A binder for this site on the YwqK family antitoxin from Verrucomicrobiota faces a mixed chemical problem. The surface is made largely of strands, on which acidic and basic side chains lie among aromatic and aliphatic ones, so covering the nonpolar groups also means accommodating the charges beside them.

Target sequence: MGLLFSGCDEGVEEGSPRNNQAANDWNGTLAEKEEIFIENLEGNVTVLRIRDGNKPFTGKVTIHGSNGEQRVFRYREGKKHGLCTIRDTAGARTETNYLHGVEHGLHVQFGRDGKERFRWRYVNGKMTQEKK

Starting nanobody (VHH): QVQLQESGGGLVQAGGSLRLSCAAAGRTFILSAMGWFRQAPGKEREFVGTMYWRDGNTYYADSVKGRFIISRDNAKNTVYLQMNSLKPEDTAVYYCAASREGNILEEFYDYWGQGTQVTVSS

Folding the sequences together gives this model.
């Protein structure tokens, strides 16, 4: 069972803490991200690479906006993977799931009142009928 | 690193049609979606519709569904807004905008054009 604080303890989970420790976390502004990383189109998906060494990035990227907005993206081998979220300071947010660099799973947007405004389901980057 | 330029605005009578264009330049491969917002006099800017680059799917605000169609040029980097069955309520400045993350929330569109006026007379 994972504990309460990811930054103070082992973080996730639970299971296998070693898998989480293989991922790197990066935090910064968009301008700082563009100095450290480069995004290029490789095939039909964008791949995030570390400029120094040109290796695909695996880990979490948190981007802090000047007004306190936050964007969190997760990557595996440079491709977006898992849950990515975008949030403003007033509580509006978007949650999008990715697999192998493309949208796959639910895409949900919440207004500043915390209520769901939109919901889509993606299958390999293609929107399908929203269900559930 | 992306610049957007709208064109095609103007005056049209109710029931008429008008086509707006938006050309994107620069590092356009970073974009996930490109779409349109509008702002009528005295009102807040509102979402009109967007197209996702990966699959070309489109999403529209309820007020324009069935009347407005977003498409893109095969030459790439240009999206269009075909506005049919126009109503006086469609009168507004129309903005092209582009997002890295495919969103309908205005604050997460990173690049904006200067806007083009559409006026629908009764």
């Amino acid at each position: 069972m994972g504990l309460l604080f990811s930054g103070c303890d082992e973080g996730v989970e639970e299971g296998s803490p070693r898998n989480n420790q293989a991922a790197n976390d990066w935090n910064g502004t968009l301008a700082e991200k563009e100095e450290i990383f480069i995004e290029n189109l490789e095939g039909n998906v964008t791949v995030l690479r570390i400029r120094d060494g040109n290796k695909p990035f695996t880990g979490k990227v948190t981007i802090h906006g000047s007004n306190g907005e936050q964007r969190v993206f997760r990557y595996r081998e440079g491709k977006k993977h898992g849950l990515c979220t975008i949030r403003d300071t007033a509580g509006a947010r978007t949650e999008t799931n990715y697999l192998h660099g493309v949208e796959h799973g639910l895409h949900v947007q919440f207004g500043r009142d915390g209520k769901e405004r939109f919901r889509w389901r993606y299958v390999n980057g293609k929107m399908t009928q929203e269900k559930k | 690193q992306v610049q957007l330029q709208e064109s095609g605005g103007g005056l049209v009578q109710a029931g008429g049609s008008l086509r707006l264009s938006c050309a994107a330049a620069g590092r356009t491969f970073i974009l996930s979606a490109m779409g349109w917002f509008r702002q009528a006099p005295g009102k807040e800017r509102e979402f009109v519709g967007t197209m996702y680059w990966r699959d070309g799917n489109t999403y529209y605000a309820d007020s324009v569904k069935g009347r407005f169609i977003i498409s893109r040029d095969n030459a790439k980097n240009t999206v269009y807004l075909q506005m049919n069955s126009l109503k006086p309520e469609d009168t507004a400045v129309y903005y092209c905008a582009a997002s890295r993350e495919g969103n309908i929330l205005e604050e997460f569109y990173d690049y904006w054009g200067q806007g083009t006026q559409v006026t629908v007379s009764s």

All structures and binding effects described here are computed, and none is measured. Residues are numbered sequentially along each chain, without an antibody numbering scheme.

At the start, the binder's CDR1 loop lies against target E39 to L41, CDR2 reaches target E103 and G125 to M127, and CDR3 covers the region around target R71, I86 and T94. Each round mutates the running best, initially this starting design.

## Round 1: Y52R

Y52R, in CDR2, is expected to hurt binding. The tyrosine only grazes target H107, W120 and Y122, whereas arginine forms a salt bridge with target E103 and a hydrogen bond to Y122. However, binder D55 also bonds to Y122 and gives up its contacts with target K126 and M127, which may outweigh the new charge pair. The starting design is retained.

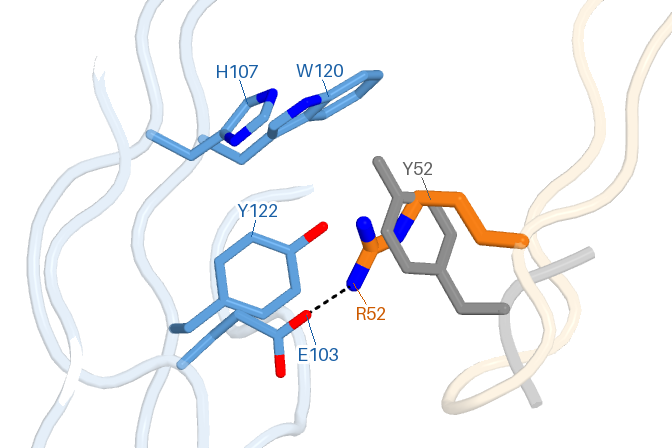
Y52R beside target E103, H107, W120 and Y122, with the old side chain gray, the new one orange and target residues blue. Throughout, dashed lines are the polar contacts of just the one model drawn; the discussion ignores those that don't recur across predictions.

## Round 2: G102W

With G102W in CDR3, predicted binding is greatly improved. Glycine hardly reaches target H107, while tryptophan packs against H107 and W120 and hydrogen-bonds to Y122. Binder Y52 also gains contacts with target E103 and Y122. A side chain here probably fills space that glycine leaves empty beside the target's rings. This design becomes the running best.

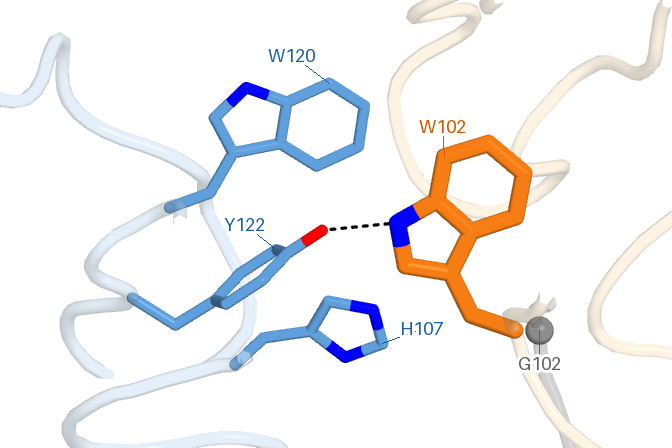
G102W with target H107, W120 and Y122.

## Round 3: R27H and Y52K

Combining R27H in CDR1 with Y52K sharply reduces predicted binding, and neither is kept. Histidine loses the arginine's hydrogen bonds to target N40 and the E39 backbone. Lysine stays against target Y122 and replaces the tyrosine's hydrogen bond to E103 with a salt bridge. Binder F29 and R54 also lose packing against target L41 and G125, respectively. Either mutation could be responsible.

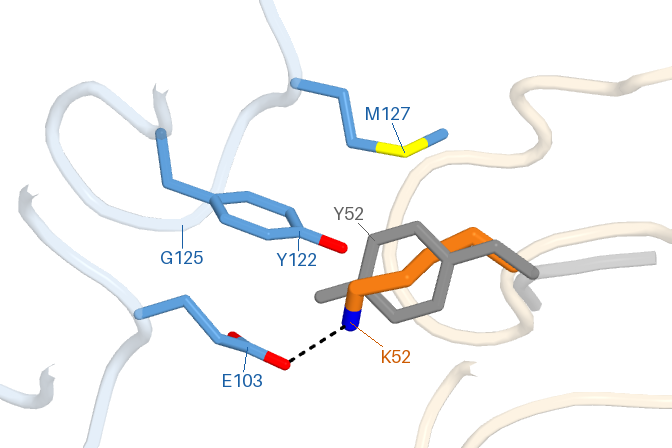
Y52K with target E103, Y122, G125 and M127.

## Round 4: R27F and D110N

The pair R27F and D110N is expected to hurt. Phenylalanine cannot reproduce the arginine's hydrogen bonds to target E39 and N40 and finds no lasting contact. In CDR3, neutral asparagine gives up the aspartate's salt bridge with target R71. Both polar losses are plausible causes, and the running best stands.

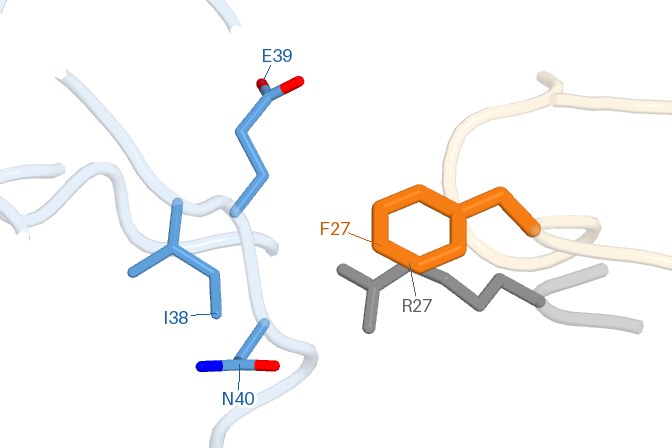
R27F near target I38, E39 and N40.

## Round 5: Y52S and L105I

Predicted binding is essentially unchanged by Y52S with L105I, and the pair is not adopted. The short serine loses the tyrosine's contacts with target E103 and Y122. In CDR3, isoleucine keeps the leucine's packing against target A92, R93 and Q109 while exchanging I86 for D88. The tyrosine's contacts appear dispensable here, unless the isoleucine compensates.

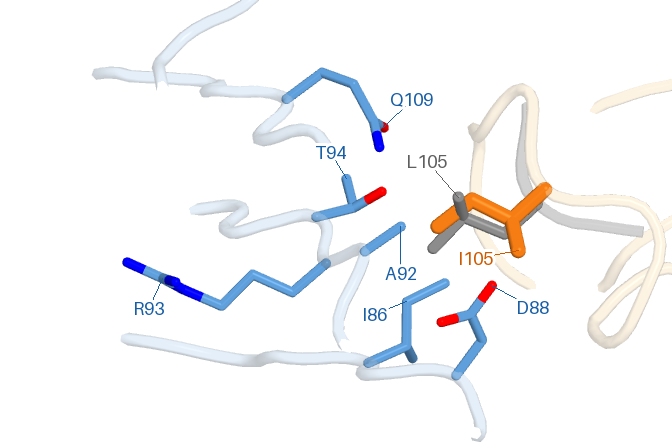
L105I among target I86, D88, A92, R93 and Q109.

## Round 6: F108Y

F108Y, in CDR3, is expected to hurt considerably and is discarded. Phenylalanine packs across target E69 to R71 and I86 to D88. Tyrosine gains a hydrogen bond to the target R87 backbone but retains packing only with I86. Accommodating the hydroxyl may displace the ring, trading broad contact for a polar bond.

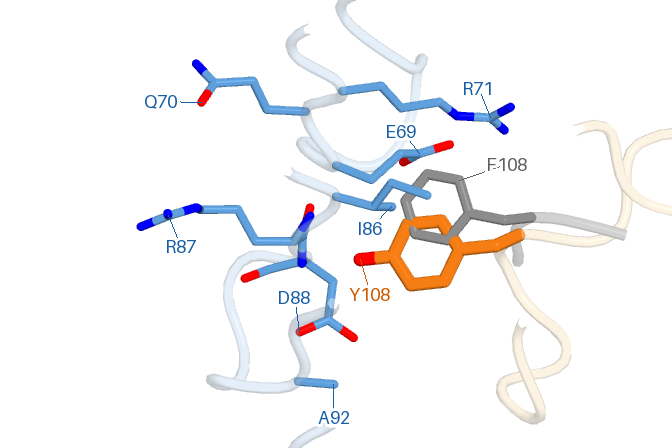
F108Y with target E69 to R71 and I86 to D88.

## Round 7: Y52R

Tried again with binder W102 present, Y52R reduces predicted binding. Arginine keeps the packing against target Y122, turns the hydrogen bond with E103 into a salt bridge and bonds to the G125 backbone. Meanwhile, binder R54 loses its packing against G125. Since R54 already pairs with target E103 in the starting design, a second cation may compete with it. Tyrosine stays.

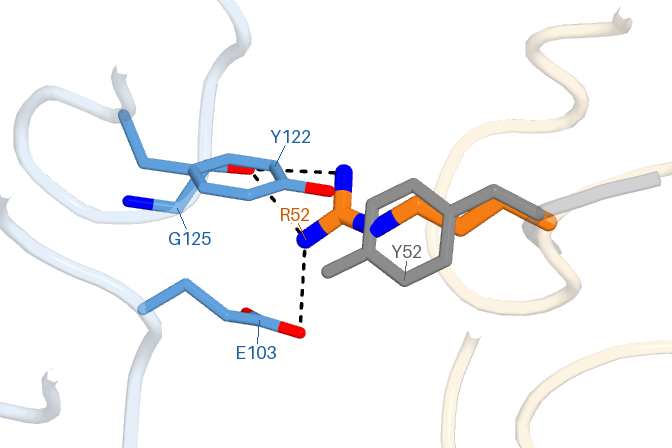
Y52R with target E103, Y122 and G125.

## Round 8: E107Q

E107Q, in CDR3, leaves predicted binding about the same. Glutamine removes a negative charge close to target E69 and D88 while preserving the packing against D88 and T89 and the hydrogen bonds to T89. Relieving that repulsion seems to be worth little by itself, and the running best does not change.

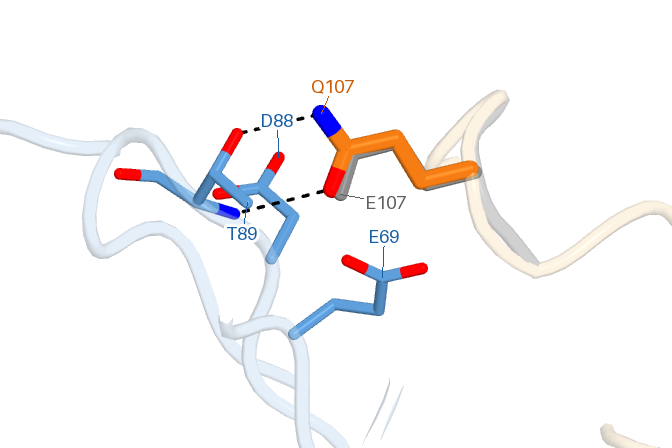
E107Q beside target E69, D88 and T89.

## Round 9: N103H

Predicted binding is greatly reduced by N103H in CDR3, so it is not kept. Asparagine rests against target I86 and T94; histidine keeps T94 but leaves I86 for Q109. Binder Q1 also gains a hydrogen bond to target E34. The larger ring may fit poorly in this version of the loop, but the contacts do not explain so large a penalty.

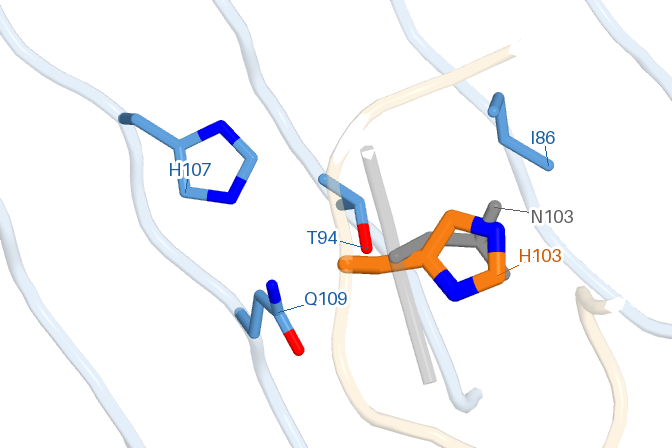
N103H with target I86, T94, H107 and Q109.

## Round 10: Y52D

Y52D is expected to hurt severely and is dropped. Aspartate loses the tyrosine's hydrogen bond and packing with target E103 and only brushes Y122 and M127. Binder R54 and N57 also lose packing. Because the serine variant lost the tyrosine's contacts without a net penalty, placing a negative charge near target E103 is a likelier cause than removing the ring.

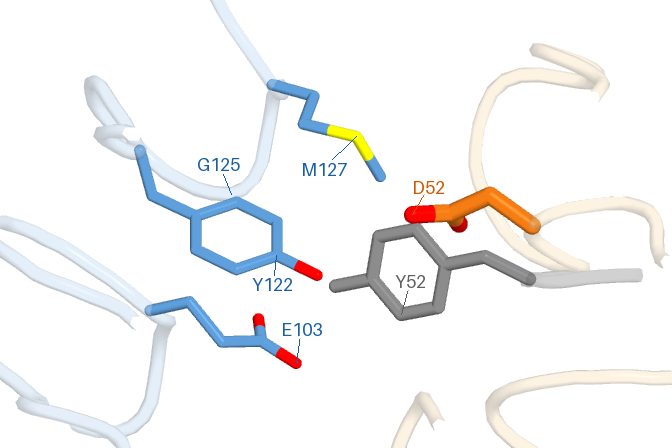
Y52D near target E103, Y122, G125 and M127.

## Round 11: R100G and E107Q

Together, the CDR3 mutations R100G and E107Q improve predicted binding, and both join G102W in the running best. Arginine forms salt bridges with target E34 and E39 but sits close to the positive K33; glycine has only glancing contact with target K80 and Y98. Glutamine now hydrogen-bonds to target D88, and the glutamate's contacts with T89 disappear. Binder Q1 and S32 gain hydrogen bonds to target E34 and E103, respectively.

E107Q alone was neutral in round 8, so the gain appears to require R100G, either by itself or in combination. Glycine may relieve repulsion from target K33 or let the loop settle differently.

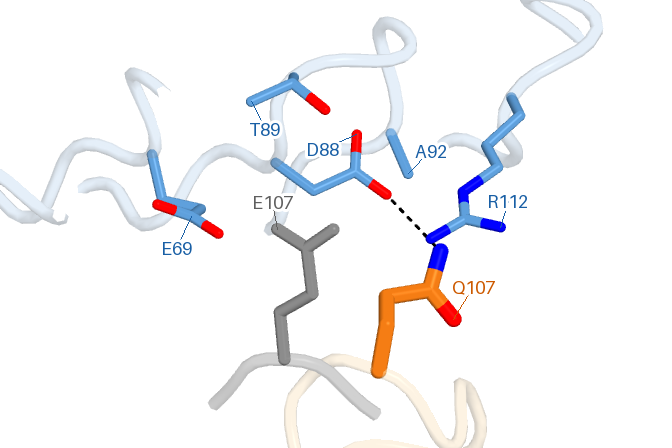
E107Q with target E69, D88, T89, A92 and R112.

## Round 12: I104V

I104V, in CDR3, has no appreciable effect on predicted binding and is not carried forward. Valine keeps the backbone hydrogen bond to target Q109 and the packing against F118, but loses the isoleucine's contact with R117. That contact seems to contribute little.

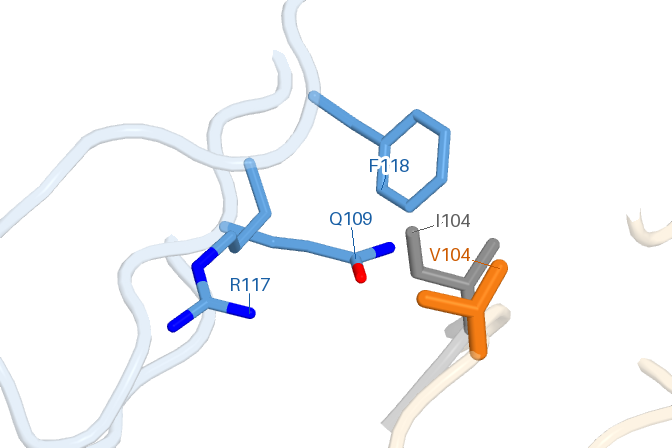
I104V beside target Q109, R117 and F118.

## Round 13: W102V and I104Q

With W102V and I104Q, predicted binding is roughly unchanged. Tryptophan by now packs against target H107, Q109, F118 and M127, of which valine retains only H107. Glutamine stays against target F118, and both positions lose their backbone hydrogen bonds to Q109. New packing by binder Y52, N103 and L105 may offset these losses. The running best stands, though tryptophan does not appear to be the only workable replacement for glycine.

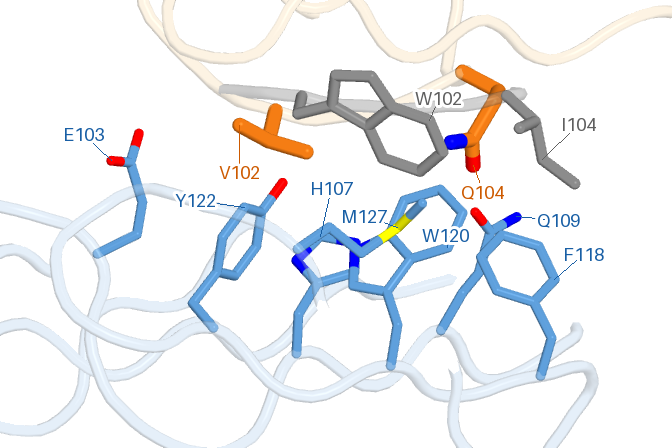
W102V and I104Q among target H107, Q109, F118 and M127.

## Round 14: N57G and Y59H

In CDR2, N57G with Y59H is expected to hurt, and neither is retained. Glycine loses the asparagine's packing against target M127 and its hydrogen bond to that residue's backbone. Histidine, like tyrosine, lies against target F118. The loss at M127 is the more visible cause, although the two mutations are not tested separately.

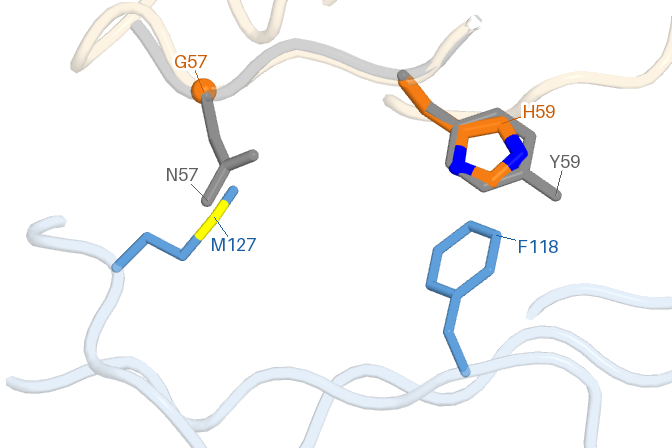
N57G and Y59H with target F118 and M127, the old binder superimposed on the new pose.

## Round 15: D55L

D55L, also in CDR2, reduces predicted binding. Leucine still packs against target K126, but its nonpolar side chain cannot replace the aspartate's hydrogen bond to the M127 backbone. Binder S32 also loses its bond to target E103. The result suggests that this position needs a hydrogen-bonding group, and aspartate stays.

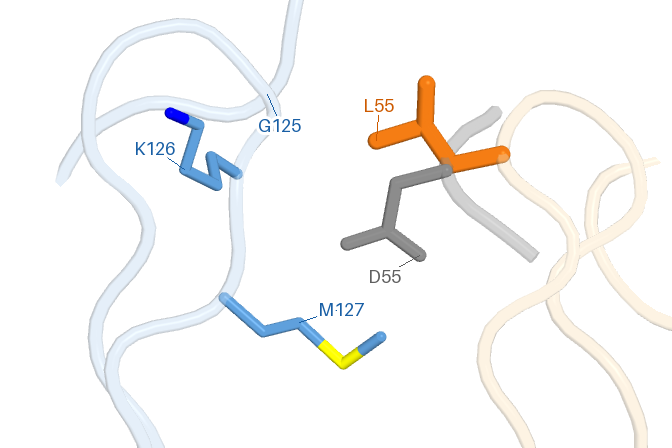
D55L beside target G125, K126 and M127.

## Round 16: I104H and L105M

Predicted binding is reduced when I104H accompanies L105M, so both are set aside. Histidine hydrogen-bonds to target Q109 but lacks the isoleucine's packing against R117 and F118. Methionine contacts target I86, D88, A92 and R93 instead of the leucine's partner, R117. Binder S32 and Y52 also lose bonds to target E103 and G125, respectively, so the cost may be spread across several loops.

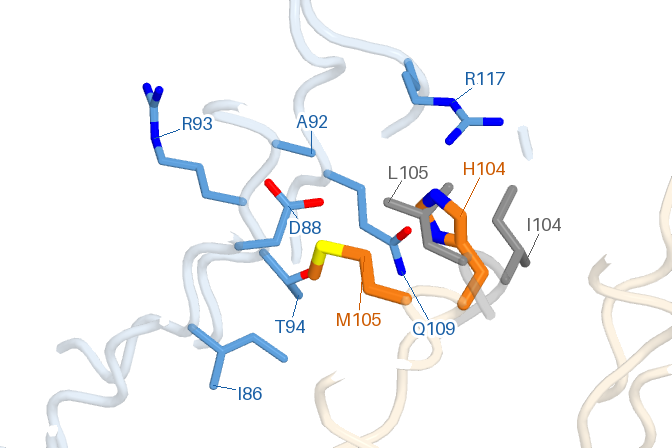
I104H and L105M among target I86, D88, A92, R93, Q109 and R117.

## Round 17: N103H

Repeated on the current running best, N103H is expected neither to help nor to hurt, and it is not adopted. Histidine preserves the asparagine's hydrogen bond and packing with target T94 and adds contact with I86. The contrast with round 9 suggests that the loop carrying R100G and E107Q accommodates the ring more easily.

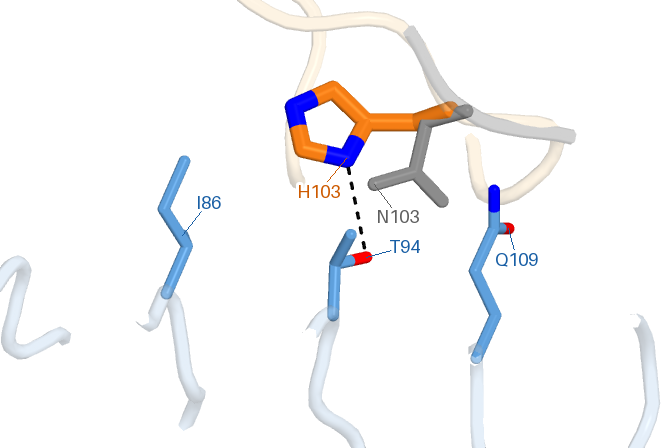
N103H with target I86, T94 and Q109.

## Round 18: F29G and N103T

F29G in CDR1, paired with N103T, reduces predicted binding, and neither is kept. Glycine removes the ring that lies across target E39, N40 and L41, leaving only faint contact with L41 and T46. Threonine maintains the interactions with target T94 and adds I86. Lost aromatic packing is the likelier explanation, but no variant isolates it.

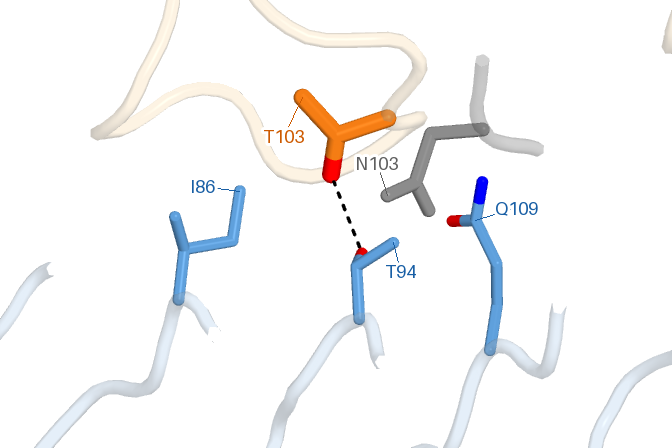
N103T with target I86, T94 and Q109.

## Overall best design

The best design carries R100G, G102W and E107Q. Its predicted binding is greatly improved over the start, and its interface is modelled with confidence.

Final sequence: QVQLQESGGGLVQAGGSLRLSCAAAGRTFILSAMGWFRQAPGKEREFVGTMYWRDGNTYYADSVKGRFIISRDNAKNTVYLQMNSLKPEDTAVYYCAASGEWNILEQFYDYWGQGTQVTVSS

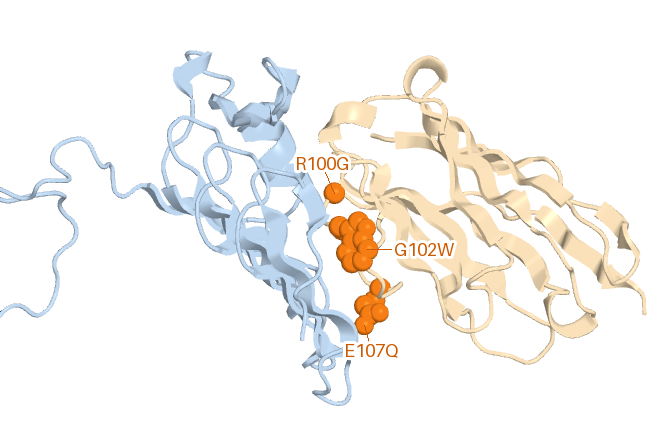
The final complex, with the target pale blue, the binder pale orange and side chains that differ from the start shown as orange spheres.

## What the predictions favor

In CDR3, the predictions favor a nonpolar side chain at binder position 102 against target H107. Tryptophan gives the largest gain, while valine is tolerated alongside I104Q. They also favor phenylalanine at 108 across target I86 to D88, and glycine at 100 combined with neutral glutamine at 107. Position 104 accepts isoleucine or valine against target F118, whereas tolerance at 103 depends on the surrounding loop.

Elsewhere, the favored design has binder D55 and N57 hydrogen-bonding to the target M127 backbone, R27 and aromatic F29 against target E39 to L41, and acidic D110 paired with target R71. Of these, only D55 is mutated alone, so the evidence for the others is less direct.

The predictions argue against a hydroxyl on the ring at binder position 108, leucine at 55, and either charge at 52, where neutral tyrosine is retained. Even a new salt bridge from position 52 to target E103 comes with weaker predicted binding, each time alongside lost contacts from neighboring CDR2 residues.